Designing a minibinder against a Kushneria amidase

The chemical problem at this site is how to cover a mixed surface of helices and loops, where nonpolar side chains lie among polar groups and exposed backbone. A binder has to bury the former without stranding the latter, which give up their hydrogen bonds to water when covered. The target is a nicotinamidase-related amidase from Kushneria, and the binder has 85 residues. All structures and outcomes here are computed predictions, untested by experiment.

Target sequence: MDALLVIDMQIGICTGRPCHDIDGVINRINALAAGMRAQGSPVIHLQFDGAPESAMAPLHAGWQLLPPIERPDMDRVIRRDASDAFLGTALAESLREAGVTRLLLTGHATELAVDTTLRAALSHGFDVVAVADAHTTCDRGALSADTIIDHHQQIWTRLASPAAHLELLSTATLLRSGFTVASPGNAHYHVRASASFRLECSC

Starting binder: PSELEKQMTGNDREYFKDFKELLLAVKDGDEDNVKNILKIIKAGYEAGLFDLQLLLDVLEEYADDNGISIMTFYHVVVLVDMAVS

Here is the predicted structure of the unmutated complex.
């Protein structure tokens, strides 16, 4: 059984530098998640707990999941404080209890939590699909975001993993191959700007 | 005027000018202006002069109405939250 991991799609990822194709990535994550739910497969949101003084600290605005990311109550949220989403979390146990053997990885950032979690998943014996158009990052120094994304995808196809398989597949391929949600009429996946946001009071 | 805009007091309307300038400064990458505006917003917030959640809700409507990316609005939200925390 497959599970979808949605890594760190939190408000604070928009601070400072723009994420590459963030609206497109959000739309594709929502489409994949809808397909997964329709097949009874788990959708798991990973939420990073930043350092107490950071914008990503729990209860700050930046820590909250992006409102355009659809998260019905049936989806699970797992909090973490390491780049490796397995380290110090119930993720591996939860996936095994659900009978999950393959992970579809999406979210932010390509070269950080996505890359670290991808490699850890292989070491834990999970097959991995890196969803080629459903992870993102920002520019870093002299490297553009799209260069970082392309570089990591090339490296991932070269990883040696004798016990677990890694594939690089597009959202369109995944939706066509077994996650297509048969919507009545001509449904279009769309990122909504109208989602309500509320600041949490810690007092 | 929207239903949210009708809820604003006179002080809310004055500080909303600063919130709009902040949104545009963030959109344009004007870091010095961002810092200066955040100081004004922080001082007004600490003095209890405006309804922060109301102004952010109205600013979200303004961003949408003016074709400003929702991600620029979320960046403003993060900056304001950190300034007033």
């Amino acid at each position: 059984m497959d599970a979808l991991l949605v890594i760190d799609m939190q408000i604070g990822i928009c601070t400072g530098r723009p994420c590459h194709d963030i609206d497109g990535v959000i739309n594709r994550i929502n489409a994949l998640a809808a397909g997964m739910r329709a097949q009874g497969s788990p959708v798991i949101h990973l939420q990073f707990d930043g350092a107490p003084e950071s914008a990503m600290a729990p209860l700050h605005a930046g820590w909250q999941l992006l409102p355009p990311i659809e998260r019905p109550d049936m989806d699970r949220v797992i909090r973490r404080d390491a780049s490796d989403a397995f380290l110090g979390t119930a993720l591996a146990e939860s996936l095994r209890e659900a009978g999950v053997t393959r992970l579809l990885l999406t979210g932010h950032a390509t070269e950080l939590a996505v890359d670290t979690t991808l490699r850890a998943a292989l070491s834990h014996g999970f097959d991995v699909v890196a969803v080629a158009d459903a992870h993102t990052t920002c520019d870093r120094g002299a490297l553009s975001a799209d260069t970082i994304i392309d570089h990591h995808q090339q490296i991932w196809t070269r990883l040696a993993s004798p016990a677990a398989h890694l594939e690089l597949l597009s959202t369109a391929t995944l939706l066509r191959s077994g996650f297509t949600v048969a919507s009545p009429g001509n449904a279009h996946y769309h990122v909504r700007a109208s989602a309500s946001f509320r600041l949490e009071c810690s007092c | 005027p929207s239903e949210l805009e009708k809820q604003m007091t006179g002080n809310d309307r004055e500080y909303f000018k600063d919130f709009k300038e902040l949104l545009l400064a963030v959109k344009d990458g004007d870091e010095d202006n961002v810092k200066n505006i955040l100081k004004i917003i922080k001082a007004g917030y600490e003095a209890g002069l405006f309804d922060l959640q109301l102004l952010l809700d109205v600013l979200e409507e303004y961003a949408d109405d003016n074709g400003i990316s929702i991600m620029t609005f979320y960046h403003v939200v993060v900056l304001v939250d950190m300034a007033v925390s």

1. Benchmarked against the starting design, the Tyr74Phe and Ser85Arg variant ranks higher for predicted binding. Without its hydroxyl, the ring at 74 in binder helix 5 still lies against target Ile11, Pro67 and Pro68, though it leaves Leu66. At the binder's C-terminus, serine only grazes target His60, whereas arginine rests against it and hydrogen-bonds to the Leu59 backbone. A less polar ring and a longer donor could both help, outweighing the loss of binder Asp81's hydrogen bond to target His60. Both mutations carry forward.

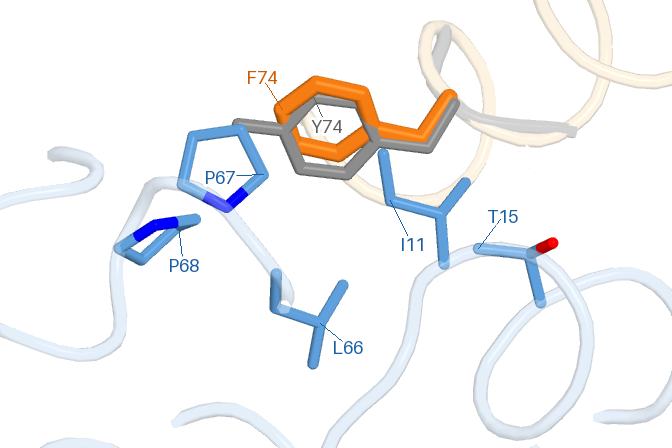
Tyr74Phe near target Ile11, Leu66, Pro67 and Pro68, with the old side chain gray, the new one orange and target residues blue. Dashes in these pictures mark polar contacts in a single prediction; the text counts only contacts that most of the models share.

2. The Phe74Trp form of the binder is predicted to grip the target less tightly than the best design so far. Tryptophan keeps target Ile11 and Pro67 but loses Pro68, suggesting that the larger ring fits this patch less well. Phe74 stays.

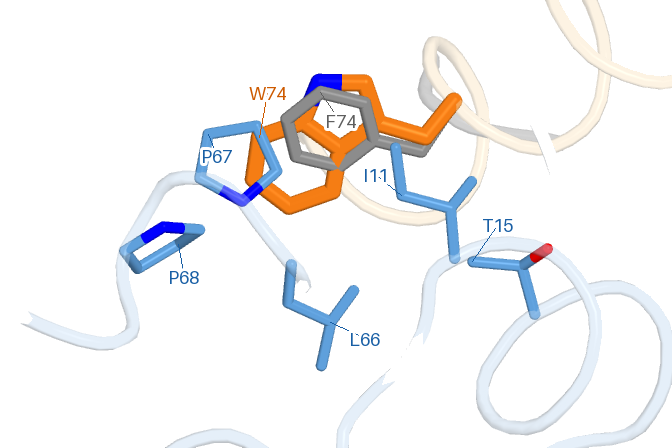
Phe74Trp beside target Ile11, Pro67 and Pro68.

3. The variant with Asp81Glu and Arg85His is a far weaker binder in the prediction, and both mutations are dropped. Binder Asp81 and Arg85 hydrogen-bond to the backbone of target Ala61 and Leu59, respectively. A longer acid and a shorter donor might miss these partners, but no reliable bound structure emerges to show what changes.

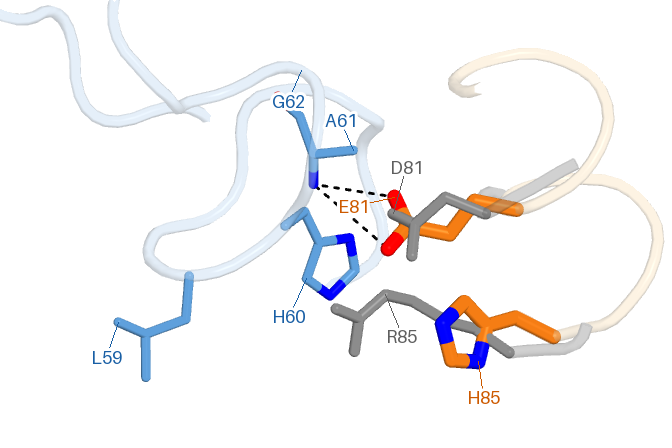
Asp81Glu and Arg85His by target Leu59, His60 and Ala61.

4. Consider Asp28Asn with Met82Gln. Predicted affinity is neither appreciably raised nor lowered. Position 28, in binder helix 2, has no lasting contact in either form. Glutamine at 82 keeps methionine's contact with target Ala55 and trades Ser54 for a hydrogen bond to His60, perhaps an even exchange. Neither mutation is kept.

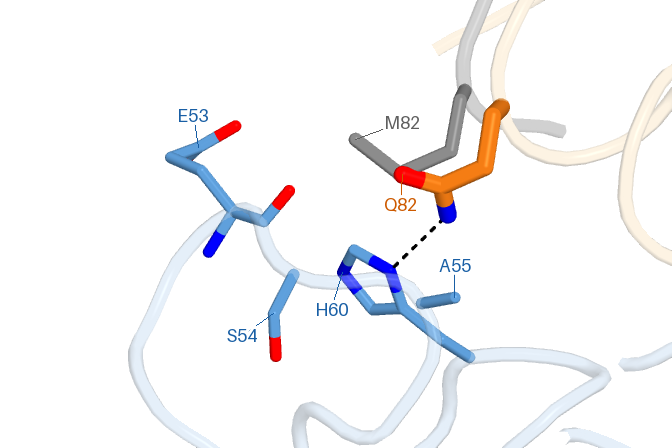
Met82Gln near target Ser54, Ala55 and His60.

5. With Leu24Tyr in place, the binder appears to match the best design so far in computed binding. Neither side chain engages the target from this position in helix 2. Contacts shift along binder helix 5 with no evident net benefit, and Leu24 remains.

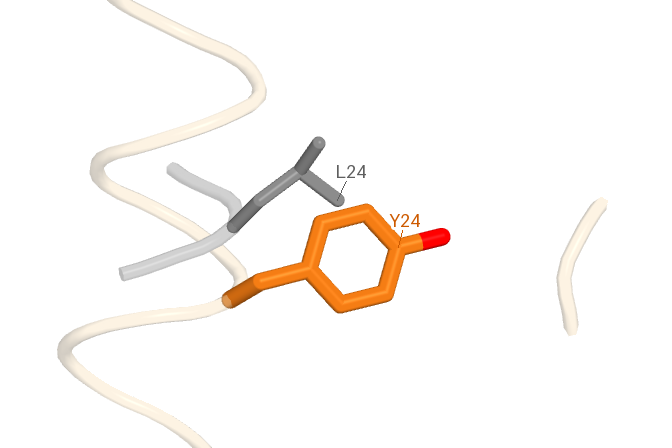
Leu24Tyr, with no target residue close enough to draw.

6. Here His75Thr is examined, and modelled binding is diminished by it. Histidine, in binder helix 5, lies against target Gly16, while threonine hydrogen-bonds to the Cys14 backbone instead. The new bond apparently cannot replace the ring's coverage of the loop, so His75 stays.

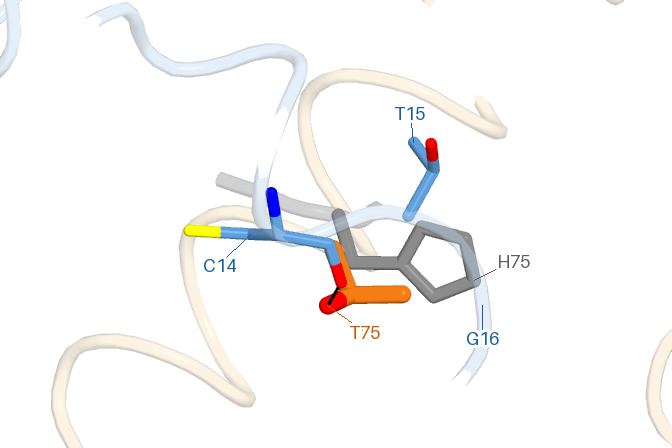
His75Thr alongside target Cys14, Thr15 and Gly16.

7. Against the best design so far, the His75Ala and Val78Phe variant ranks far lower for predicted binding and is discarded. Its placement on the target is too uncertain to read contacts from. Alanine removes the ring that covers target Gly16, and phenylalanine adds bulk where valine skims target Ile11, Gly12, Thr15, Ala55 and Gly62. Lost coverage, crowding or both may be responsible.

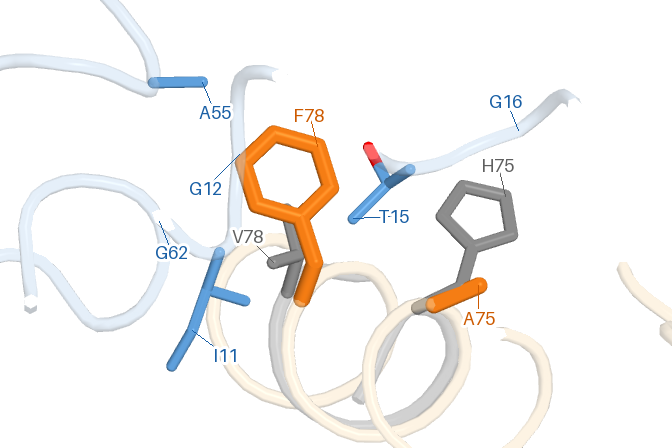
His75Ala and Val78Phe among target Ile11, Thr15, Gly16 and Ala55.

8. The Arg85Thr form is expected to hold the target less tightly. Threonine only brushes target His60 and loses arginine's hydrogen bond to the Leu59 backbone, although binder Asp81 regains its bond to His60. Reach probably matters at this end of the binder, and Arg85 is retained.

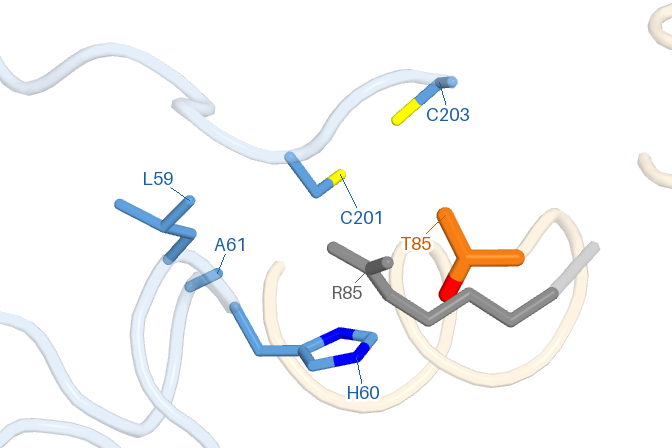
Arg85Thr near target Leu59 and His60.

9. The Phe74Ile variant is predicted to be a much weaker binder, so Phe74 again stays. No dependable complex is obtained. Isoleucine is nonpolar too, but its short, branched shape presumably cannot span target Ile11, Pro67 and Pro68 as a flat ring does. Together with trial 2, this points to a need for a particular size and shape.

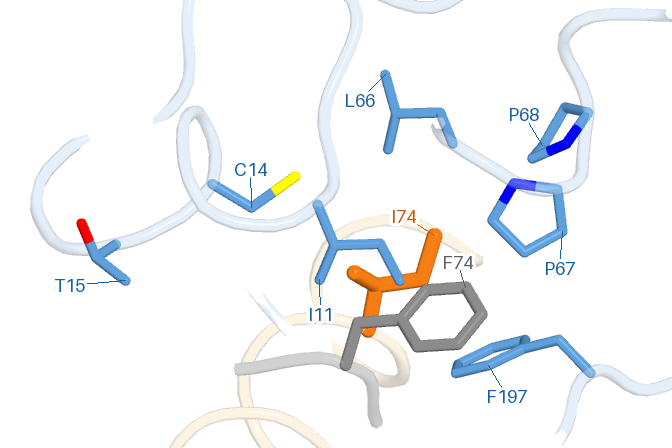
Phe74Ile facing target Ile11, Leu66, Pro67 and Pro68.

10. Consider Met71Glu, in binder helix 5. Computed affinity is sharply lowered, and the mutation is set aside. Methionine nestles against target Ile22 and Leu66, whereas the glutamate variant has no well-defined binding mode. Burying a carboxylate on these nonpolar residues, near target Asp23, is likely to be costly.

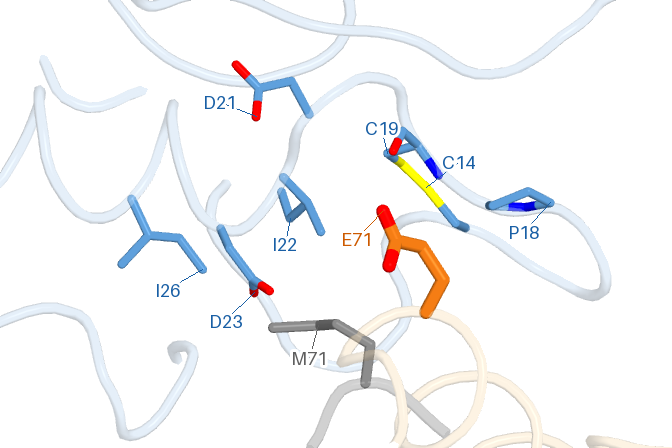
Met71Glu near target Cys14, Ile22 and Asp23.

11. With Leu49Lys in place, the binder is predicted to outbind the best design so far. Neither residue at this binder loop position makes a persistent target contact. Binder Phe74 picks up target Leu66, but that also happens in trials 4 and 5 without benefit, so the contacts do not explain the gain. Lys49 carries forward.

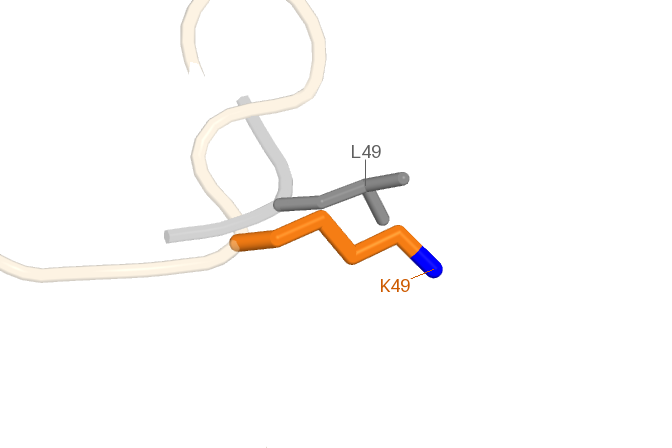
Leu49Lys, with no target residue within drawing range.

12. Here Gln53Tyr and Met82Thr are examined together, and predicted binding is diminished. In binder helix 4, tyrosine keeps glutamine's hydrogen bond to the target Leu199 backbone but leans on Leu199 in place of Arg198, while binder Leu56 loses its hold on Leu199. Threonine at 82 leaves target Ser54 and scarcely reaches Ala55. Either change could account for the decline, and neither is kept.

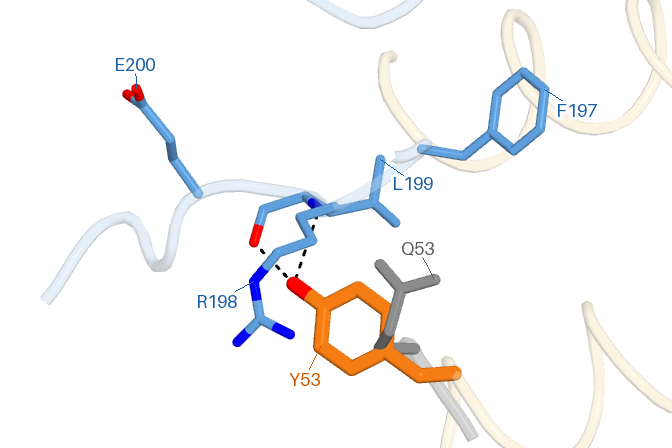
Gln53Tyr beside target Phe197, Arg198 and Leu199.

13. Set beside the best design so far, the Asn33Lys variant ranks about equally for computed binding. Position 33, in binder helix 3, stays clear of the target with either residue, so the added charge has no direct partner. Asn33 remains.

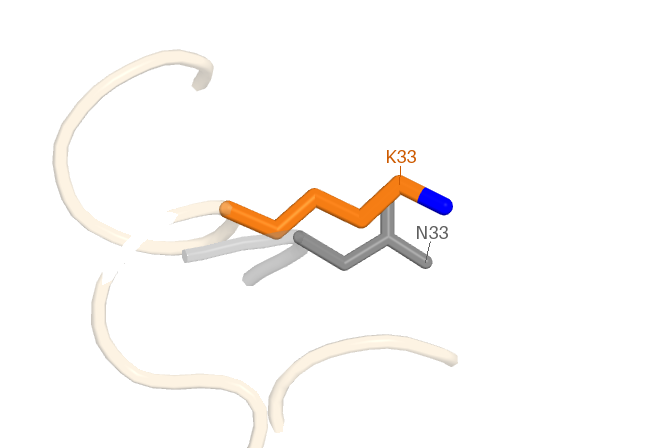
Asn33Lys, with no target residue near enough to show.

14. The Leu52Lys form is predicted to grip less tightly and is not kept. Leucine in binder helix 4 sits against target Leu199, and lysine gives up that contact. Binder Leu56 and Gln53 also let go of Leu199, and Gln53 leaves target Arg198. The nonpolar contact at 52 thus seems to help hold this target loop against the helix.

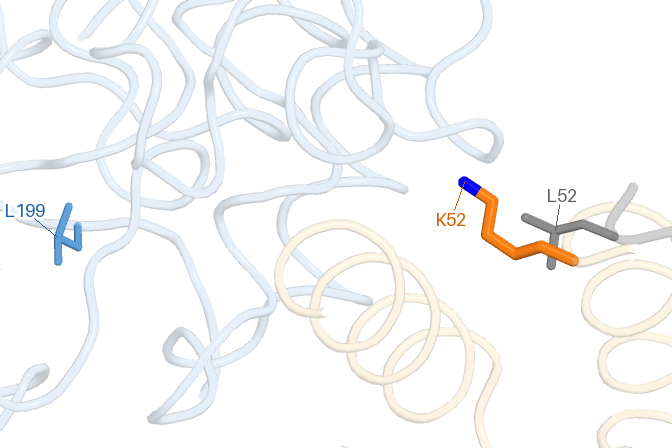
Leu52Lys next to target Leu199.

15. The variant with Met71Ile and Arg85Lys is a far weaker binder by prediction. Isoleucine keeps target Ile22 and Leu66 and adds Thr15, while binder Phe74 loses Leu66. Lysine still touches target His60 and Ser202 but lacks the hydrogen bonds that arginine makes in the best design so far, to Ser202 and the backbone of Leu59 and Glu200. Losing the guanidinium group is a plausible cause, though branching at 71 could also contribute. Both mutations are dropped.

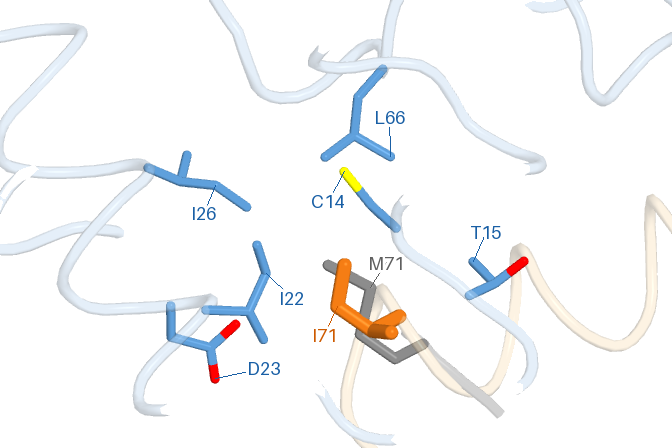
Met71Ile among target Thr15, Ile22 and Leu66.

16. Consider Asp57Ser, in binder helix 4. Predicted affinity is raised. Aspartate forms a salt bridge with target Arg198, while serine only grazes Phe197, yet binder Gln53 and Glu60 now hydrogen-bond to the Phe197 backbone. Giving up the ion pair may let the target loop settle into a better arrangement. Ser57 is kept.

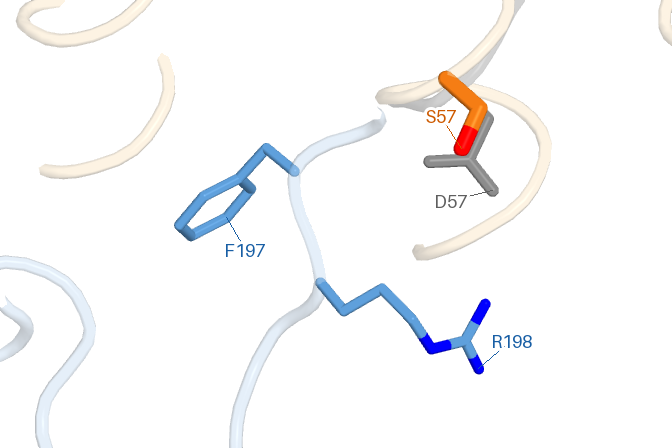
Asp57Ser near target Phe197 and Arg198.

The best design overall combines Leu49Lys, Asp57Ser, Tyr74Phe and Ser85Arg. Its predicted binding is far better than that of the start, and its interface is modelled with confidence.

Final binder: PSELEKQMTGNDREYFKDFKELLLAVKDGDEDNVKNILKIIKAGYEAGKFDLQLLLSVLEEYADDNGISIMTFFHVVVLVDMAVR

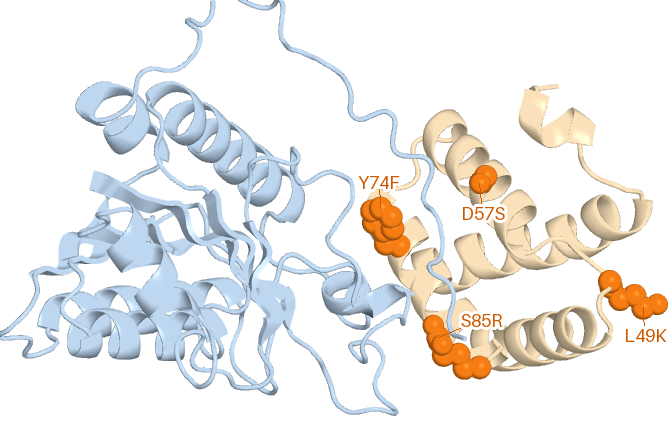
The final complex, with the target pale blue, the binder pale orange and side chains that differ from the start as orange spheres.

The predictions favor a nonpolar center on binder helix 5. Position 74 does best with phenylalanine, which covers target Ile11, Cys14, Leu66 to Pro68, and Phe197. Around it, they favor methionine at 71 against target Cys14 and Ile22, a histidine ring at 75 by Thr15, and probably a compact valine at 78. Binder Phe73 and Val77 also meet target Phe197.

At the edges, the predictions favor hydrogen bonds to target backbone: from Asp81 to target Ala61, and from the long Arg85 to target Leu59. Position 82 appears to accept methionine or glutamine. On helix 4, leucines at 52 and 56 cover target Leu199, while Gln53 and Glu60 bond to the same loop's backbone. Serine is preferred to aspartate at 57 and, for reasons unclear, lysine to leucine at 49.

The predictions disfavor glutamate at 71, lysine at 52, tryptophan or isoleucine at 74, and threonine at 75 or 85. Extra bulk at 78 and a longer acid at 81 are also suspect, though each is tried only alongside another mutation.